Side-chain changes in a nanobody against an OB domain-containing protein

The target, an OB domain-containing protein from the TACK group: MALQVRVSELKRGVKHVVVEGVVRDMGPVKEFQLPEPLEPARYATATLADDSGEIKLTLWNYDMEGVEAGKRIRVEDGYVTSFKGRLQLNVGFTGRVVLLGAT

The starting binder, a 122-residue nanobody: QVQLVESGGGLVQPGGSLRLSCAASGRDVFLGMFYSMAWFRQAPGQGLEAVATIYRSGGSIYYADSVKGRFTISRDNSKNTLYLQMNSLRAEDTAVYYCAALGGTANNSLYWGQGTLVTVSS

Backbone model:
Amino acid sequence: MALQVRVSELKRGVKHVVVEGVVRDMGPVKEFQLPEPLEPARYATATLADDSGEIKLTLWNYDMEGVEAGKRIRVEDGYVTSFKGRLQLNVGFTGRVVLLGAT
Amino acid sequence: QVQLVESGGGLVQPGGSLRLSCAASGRDVFLGMFYSMAWFRQAPGQGLEAVATIYRSGGSIYYADSVKGRFTISRDNSKNTLYLQMNSLRAEDTAVYYCAALGGTANNSLYWGQGTLVTVSS
Repeated sequence: MALQVRVSELKRGVKHVVVEGVVRDMGPVKEFQLPEPLEPARYATATLADDSGEIKLTLWNYDMEGVEAGKRIRVEDGYVTSFKGRLQLNVGFTGRVVLLGAT
Repeated sequence: QVQLVESGGGLVQPGGSLRLSCAASGRDVFLGMFYSMAWFRQAPGQGLEAVATIYRSGGSIYYADSVKGRFTISRDNSKNTLYLQMNSLRAEDTAVYYCAALGGTANNSLYWGQGTLVTVSS
């Protein structure tokens, strides 16, 4: 069951959320090498914001397609973790990033 | 912290079957957080070989050529467990099998289990 929530409502351990916002920035893409023949995995950290706040968003591989500063997006089936005291929004196993366009 | 624990290894005759399990645990851990999960194996004196991989988003599945048609990777989200069903086992399948998971957080991206030994011998 997916719940649309505001960024300020996100807490460590929530799962299966829907979050909409605007991308404020997109950090550098990093690669993580895997044993052959597996392709390297890629990830980057973006900042996703709505009227209620900001959260770091981790994007893997194809989740990054079309995501850049200024884009409005929806994260479907998201979950929240904590890293070094900072909350991170992540895309779940069945989730996706939906591009809603820029204004 | 993510912890992966493999089980189900043992001694089996050629032609036999085993099912390996990999239980994921830890604070806020659930299988859906991982971008991919995989089984690797290492035979005595050999390097690490990727056996089977299941990916998030679209469900692509990789199998090594040596195991295609004999092994099946699967997952059960309700039990936080990844499986490897191994059928038609051969002596060459003898190895320590490791569960691995990729993802969870950007900075602690690859997790490994301790391994479980599979021995295929008469």

The site spans target strands bearing the aromatic residues F32, Y43, W60, Y79 and F83, among polar ones such as T58 and Q88. Target loops add R12, N61, F93 and a nonpolar patch of L34, P35 and L38, while a helix supplies the acidic D63.

All structures and outcomes here are computer predictions, not measurements. Numbering is sequential along each chain and follows no antibody scheme. Every change is made in the binder, on the running best, which is initially the starting design.

Binder L102, in CDR3, lies against target F32, L34 and W60, and binder S109 also meets target F32. Can the L102A and S109M variant out-bind the running best?

Result: No, it is predicted to fall short. No reliable pose emerges. Alanine may leave a nonpolar gap, but the two changes cannot be judged separately.

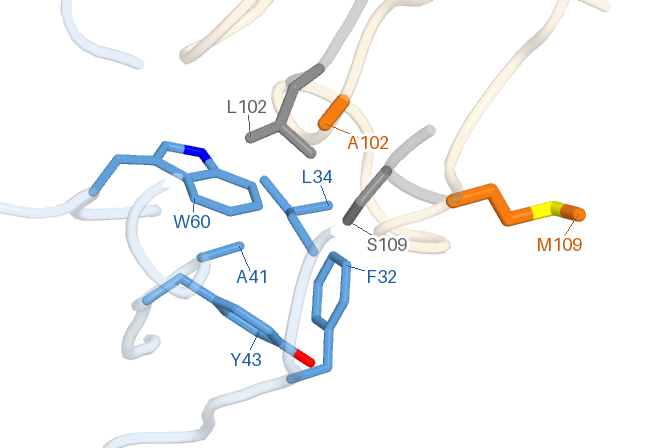
L102A and S109M near target F32, L34 and W60, with old side chains gray, new ones orange and target residues blue. Throughout, dashed lines are the polar contacts of just the one model drawn; a bond that most other predictions lack is treated as absent in the text.

Binder S109 and L110 both rest on target F32. Do S109R and L110Y bring about stronger binding than that of the running best?

Result: No, predicted binding weakens. The binder cannot be placed with confidence, so crowding around target F32 is only a guess.

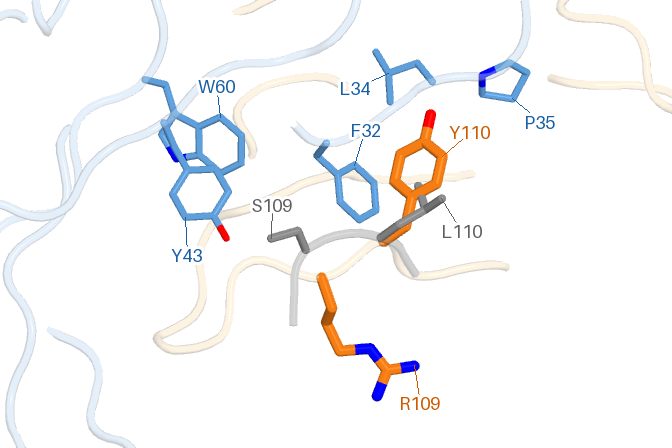
S109R and L110Y near target F32, L34 and P35.

Binder R56, in CDR2, forms a salt bridge with target D63, touches target V91, G92 and F93, and hydrogen-bonds to the G92 backbone. Binder L102 covers target F32, L34 and W60. If we make R56F and L102Y, do we lose affinity?

Result: Yes, computed affinity falls. The pose is uncertain. Phenylalanine cannot form the salt bridge, a plausible cost, though the tyrosine may also fit poorly.

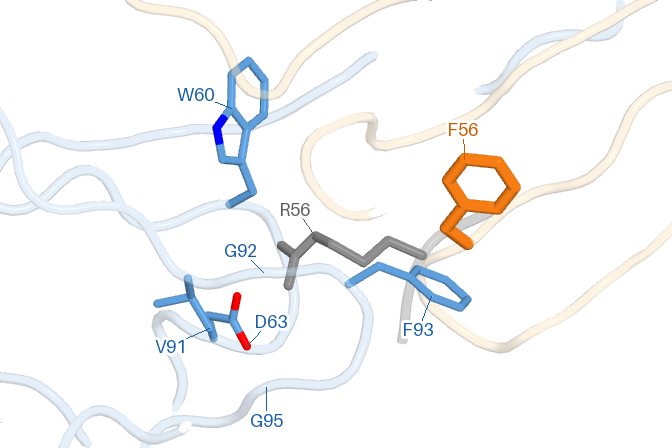
R56F near target D63, V91, G92 and F93.

In CDR1, binder M33 lies against target Y79 and hydrogen-bonds to it through its own backbone. Binder Y35 touches target W60 and hydrogen-bonds to target N61. How would you characterise the impact of M33V and Y35L on the bound state?

Result: The modelled bound state is destabilised. There is no dependable pose to inspect. Leucine lacks tyrosine's ring and hydroxyl, and valine lacks methionine's reach, so either could be responsible.

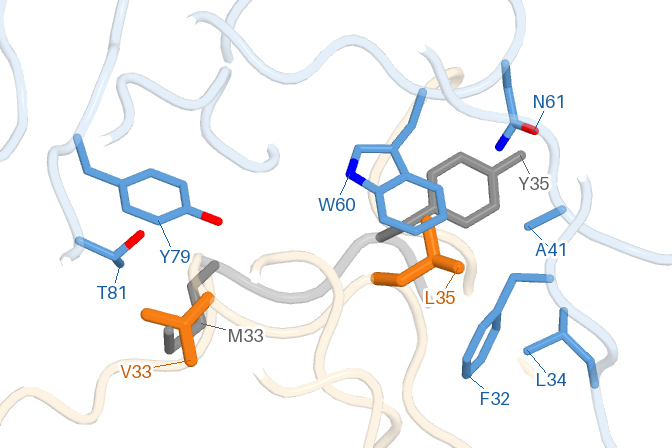
M33V and Y35L near target W60, N61 and Y79.

Binder S57, in CDR2, shares a backbone-to-backbone hydrogen bond with target F93. Would the S57G variant outcompete the running best for the target?

Result: Yes, the prediction is that it would, and S57G is carried forward. That bond persists, while binder R56 loses its bond to target G92. The contacts do not explain the gain; perhaps glycine lets the loop turn with less strain.

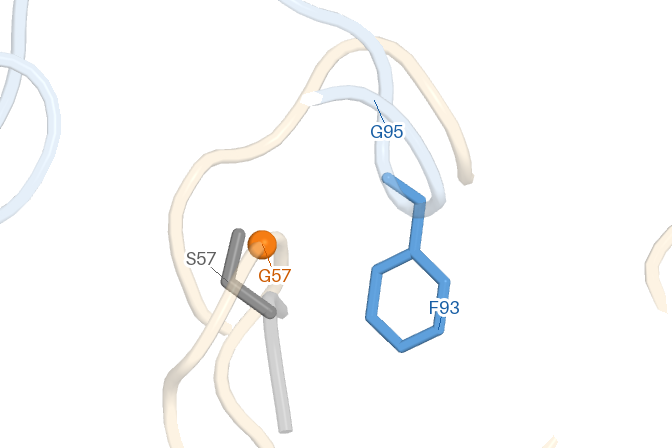
S57G near target F93 and G95.

Binder N108, in CDR3, sits against target Y43 and W60. Would you expect N108P to help this binder engage the target?

Result: Yes, it is predicted to help greatly, and N108P is kept. Proline retains both contacts and adds target F32. The backbone of binder G104 now bonds to target W60, and binder T105 reaches target T81 and N90. Binder G57 loses its bond to target F93, and binder A106 leaves target F83. Proline's nonpolar ring probably suits the aromatic cluster, and its rigidity may organise the loop.

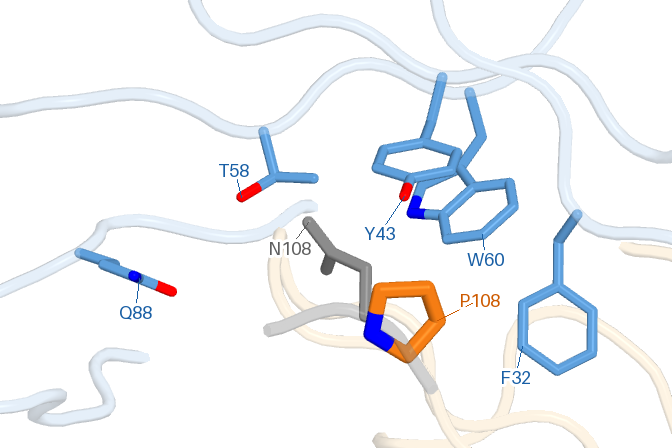
N108P near target F32, Y43 and W60.

Binder F34, in CDR1, only grazes target F93. Can the F34V variant out-bind the running best?

Result: No, it falls short in the prediction. Valine makes firmer contact with target F93, so the contacts do not explain the loss. The larger ring may support the binder's own loop.

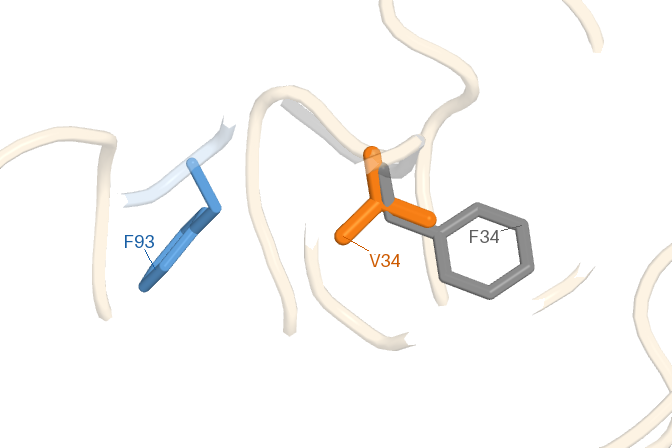
F34V near target F93.

Binder R27, in CDR1, lies close to another positive charge, target R12. Does R27E bring about stronger binding than that of the running best?

Result: No; predicted binding roughly matches it, and R27 stays. The like-charge pairing disappears and binder A106 gains contact with target T58, but glutamate finds no lasting partner. Water may screen the charges here.

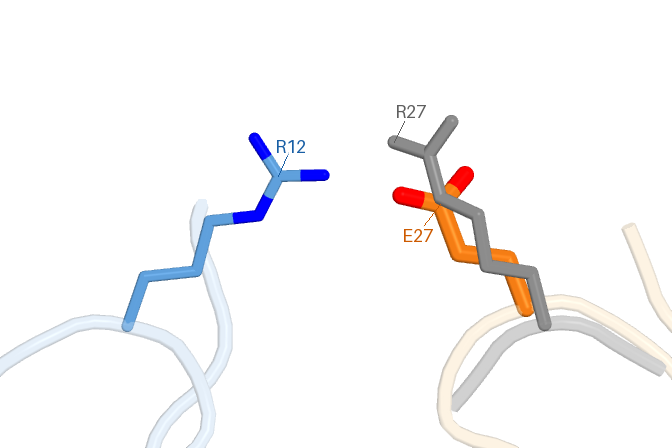
R27E near target R12.

Binder Y35 touches target W60 and bonds to target N61, while binder P108 meets target F32, Y43 and W60. If we make Y35W and P108Y, do we lose affinity?

Result: Yes, predicted affinity falls sharply. Tryptophan keeps the packing but loses the hydrogen bond. Position 108 no longer touches target W60, and binder G104 loses its bond to that residue. Both larger rings may disturb a close fit, in unknown shares.

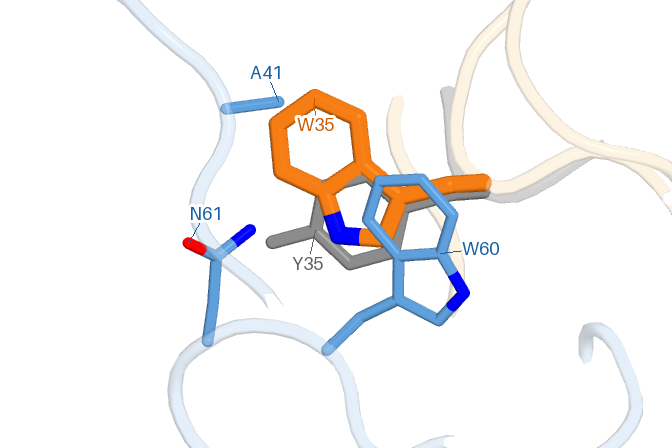
Y35W near target A41, W60 and N61.

In CDR3, binder T105 rests on target T81 and N90, and the backbone of binder A106 bonds to target T58. How would you characterise the impact of T105V and A106N on the bound state?

Result: The computed bound state is strongly destabilised. Both residues trade those contacts for target F83, and the bonds from binder G104 to target W60 and binder N107 to target Q88 vanish. The loop appears to have slipped from its seat.

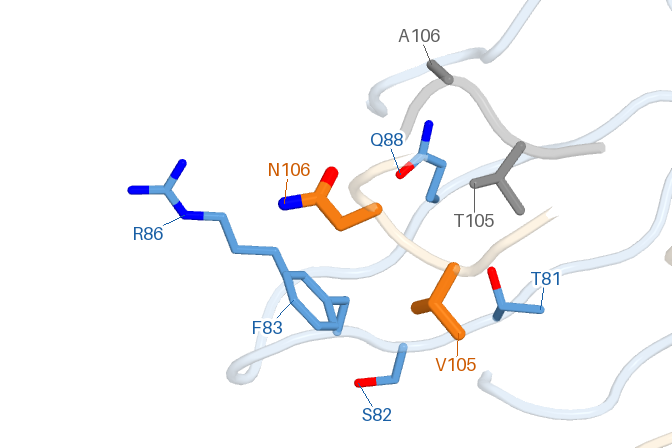
T105V and A106N near target T81, F83 and Q88, with the old binder laid onto the new pose.

Binder R56 pairs with target D63, and binder P108 nestles among target F32, Y43 and W60. Would the R56E and P108Y variant outcompete the running best?

Result: No, it is expected to lose by a wide margin. No trustworthy pose results. Glutamate probably repels target D63, but P108Y features in another large loss, so charge cannot take all the blame.

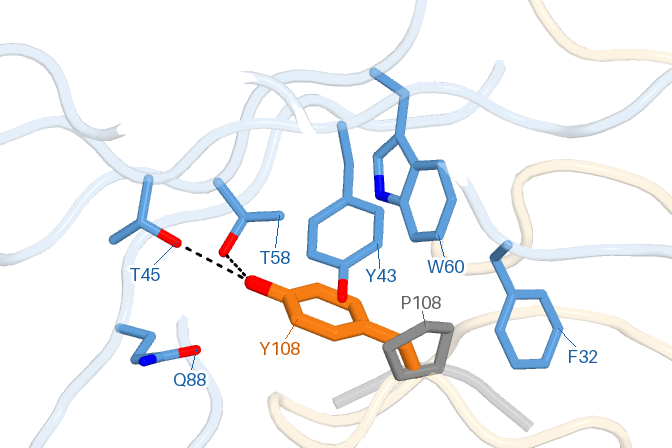
P108Y near target F32, Y43 and W60.

Binder Y55, in CDR2, lightly brushes target L34, L38 and F93. Would you expect Y55K to help this binder engage the target?

Result: No, modelled engagement seems about the same, and Y55 stays. Lysine skims only target F93. Binder T53 gains contact with target L38, while binder T105 leaves target T81 and N90. Position 55 probably contributes little directly.

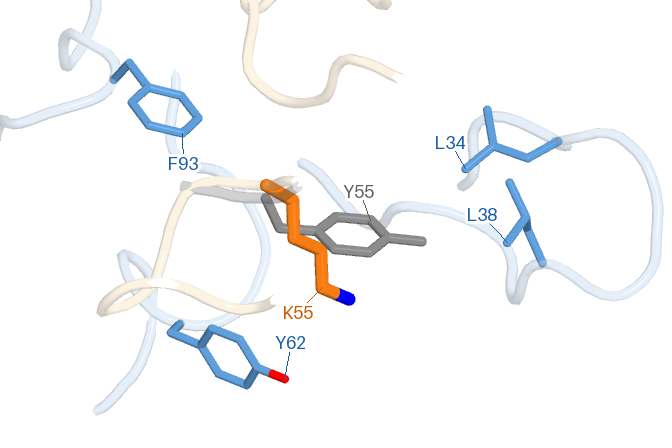
Y55K near target L34, L38 and F93.

Besides its salt bridge, binder R56 touches target V91 and F93, while binder S109 now hardly reaches target F32. Can the R56K and S109R variant out-bind the running best?

Result: Yes, by prediction it can, and both changes are carried forward. Lysine keeps the bridge to target D63 and bonds to the backbone of target G92 and G95. The backbone of binder T105 also gains a bond to target W60. Binder R109 remains marginal, so the contacts hint at a better fit for lysine, but neither change is tested alone.

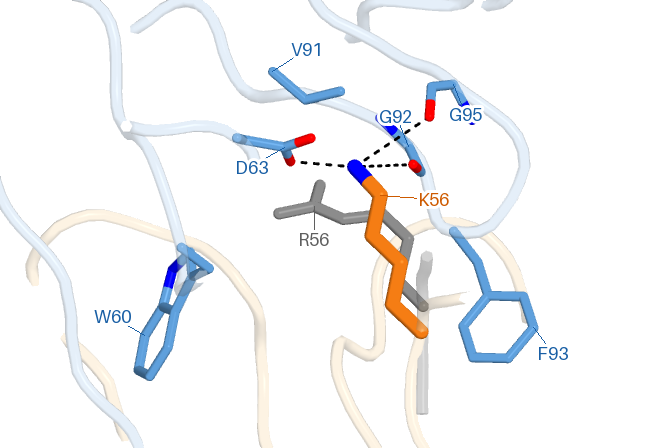
R56K near target D63, G92, F93 and G95.

Binder M33 meets target Y79 with both side chain and backbone. Does M33R bring about stronger binding than that of the running best?

Result: No, computed binding weakens. Arginine keeps both contacts, yet binder T105 loses its hold on target W60 and N90, and binder A106 its packing against target T58. The cost may be indirect, through a shift in CDR3.

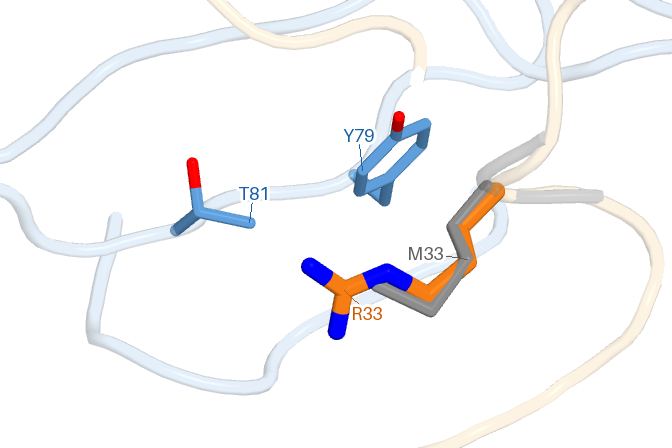
M33R near target Y79 and T81.

In CDR1, binder D28, originally salt-bridged to target R12, now only skims target R12 and G13. Binder S36 has no consistent target contact. If we make D28Y and S36L, do we lose affinity?

Result: No, we gain predicted affinity, and both changes are kept. Tyrosine lies against target R12 and G13, and leucine reaches target L34. Binder R27 is no longer close to target R12, and binder K56 loses its bond to target G92. Added packing at either position could explain the gain.

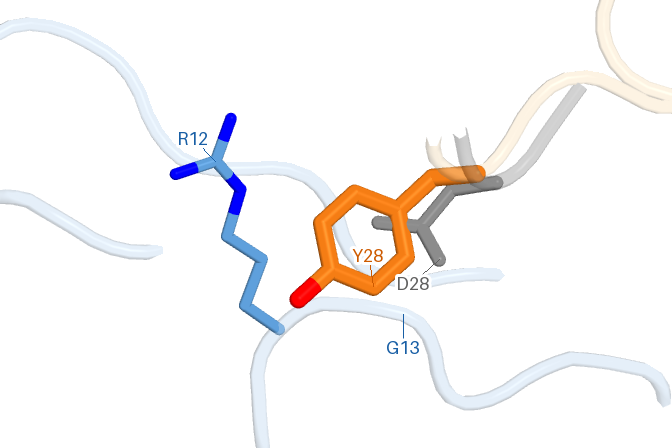
D28Y near target R12 and G13.

Binder A106 touches target T58, and its backbone bonds to target T58 and Q88. How would you characterise the impact of A106N on the bound state?

Result: Its predicted stability is essentially unaltered, and A106 stays. Asparagine keeps those contacts and adds packing and a hydrogen bond with target Q88, perhaps offset by the lost bond from binder T105 to target W60. This casts suspicion on T105V in the earlier pair, although the background has since changed.

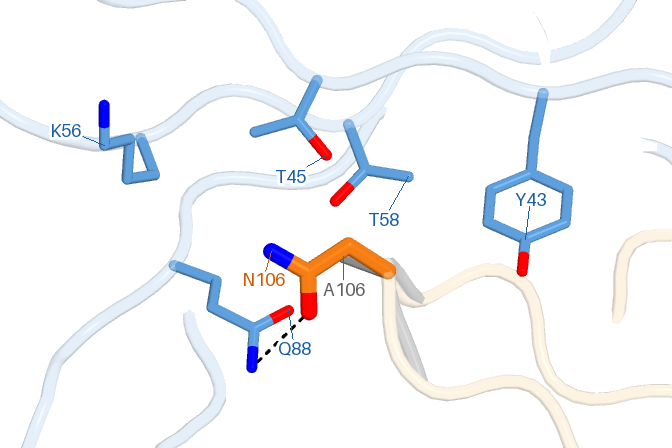
A106N near target T58 and Q88.

Binder A106 thus still lies against target T58, its backbone bonded to target T58 and Q88. Would the A106V variant outcompete the running best?

Result: No, it is predicted to lose. Valine touches target F83 and Q88 but keeps only the bond to target T58, and binder T105 loses its links to target W60 and N90. Since asparagine is tolerated alone, branching next to the backbone is a likelier problem than size.

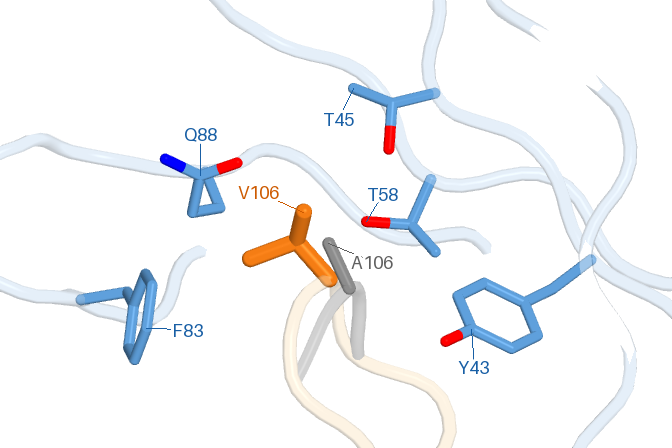
A106V near target T58, F83 and Q88.

The best design overall carries D28Y, S36L, R56K, S57G, N108P and S109R. Its interface is confidently modelled, and it is predicted to bind far better than the start.

Its sequence: QVQLVESGGGLVQPGGSLRLSCAASGRYVFLGMFYLMAWFRQAPGQGLEAVATIYKGGGSIYYADSVKGRFTISRDNSKNTLYLQMNSLRAEDTAVYYCAALGGTANPRLYWGQGTLVTVSS

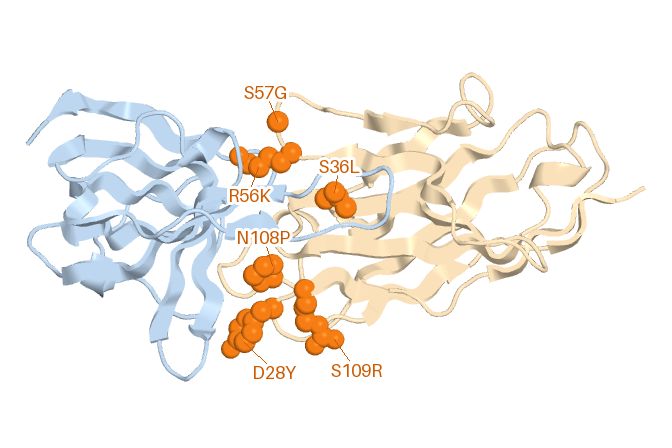
The whole final complex, with the target pale blue, the binder pale orange and side chains that differ from the start as orange spheres.

The predictions favor a CDR3 seated closely on target F32, Y43 and W60. Proline at binder 108 gives the largest gain from a single change, with binder L102 and L110 packing nearby. The backbone of binder 104 to 106 bonds to target W60, T58 and Q88, an arrangement that appears to suit threonine at 105 and alanine or asparagine at 106.

In CDR2, they favor a positive side chain at binder 56, facing target D63, and glycine at 57. In CDR1, they favor keeping methionine at 33 against target Y79, phenylalanine at 34 and tyrosine at 35 against target W60 and N61. Tyrosine at binder 28 and leucine at 36 help as a pair, while the changes tried at 27 and 55 matter little.

They disfavor valine at binder 34 or 106 and arginine at 33. On the weaker evidence of paired changes, they also count against removing the positive charge at 56, placing tyrosine at 108, or replacing binder Y35, L102, T105 or L110. Several weaker variants gain or keep local contacts while losing CDR3 hydrogen bonds, so each change is best judged across the whole interface.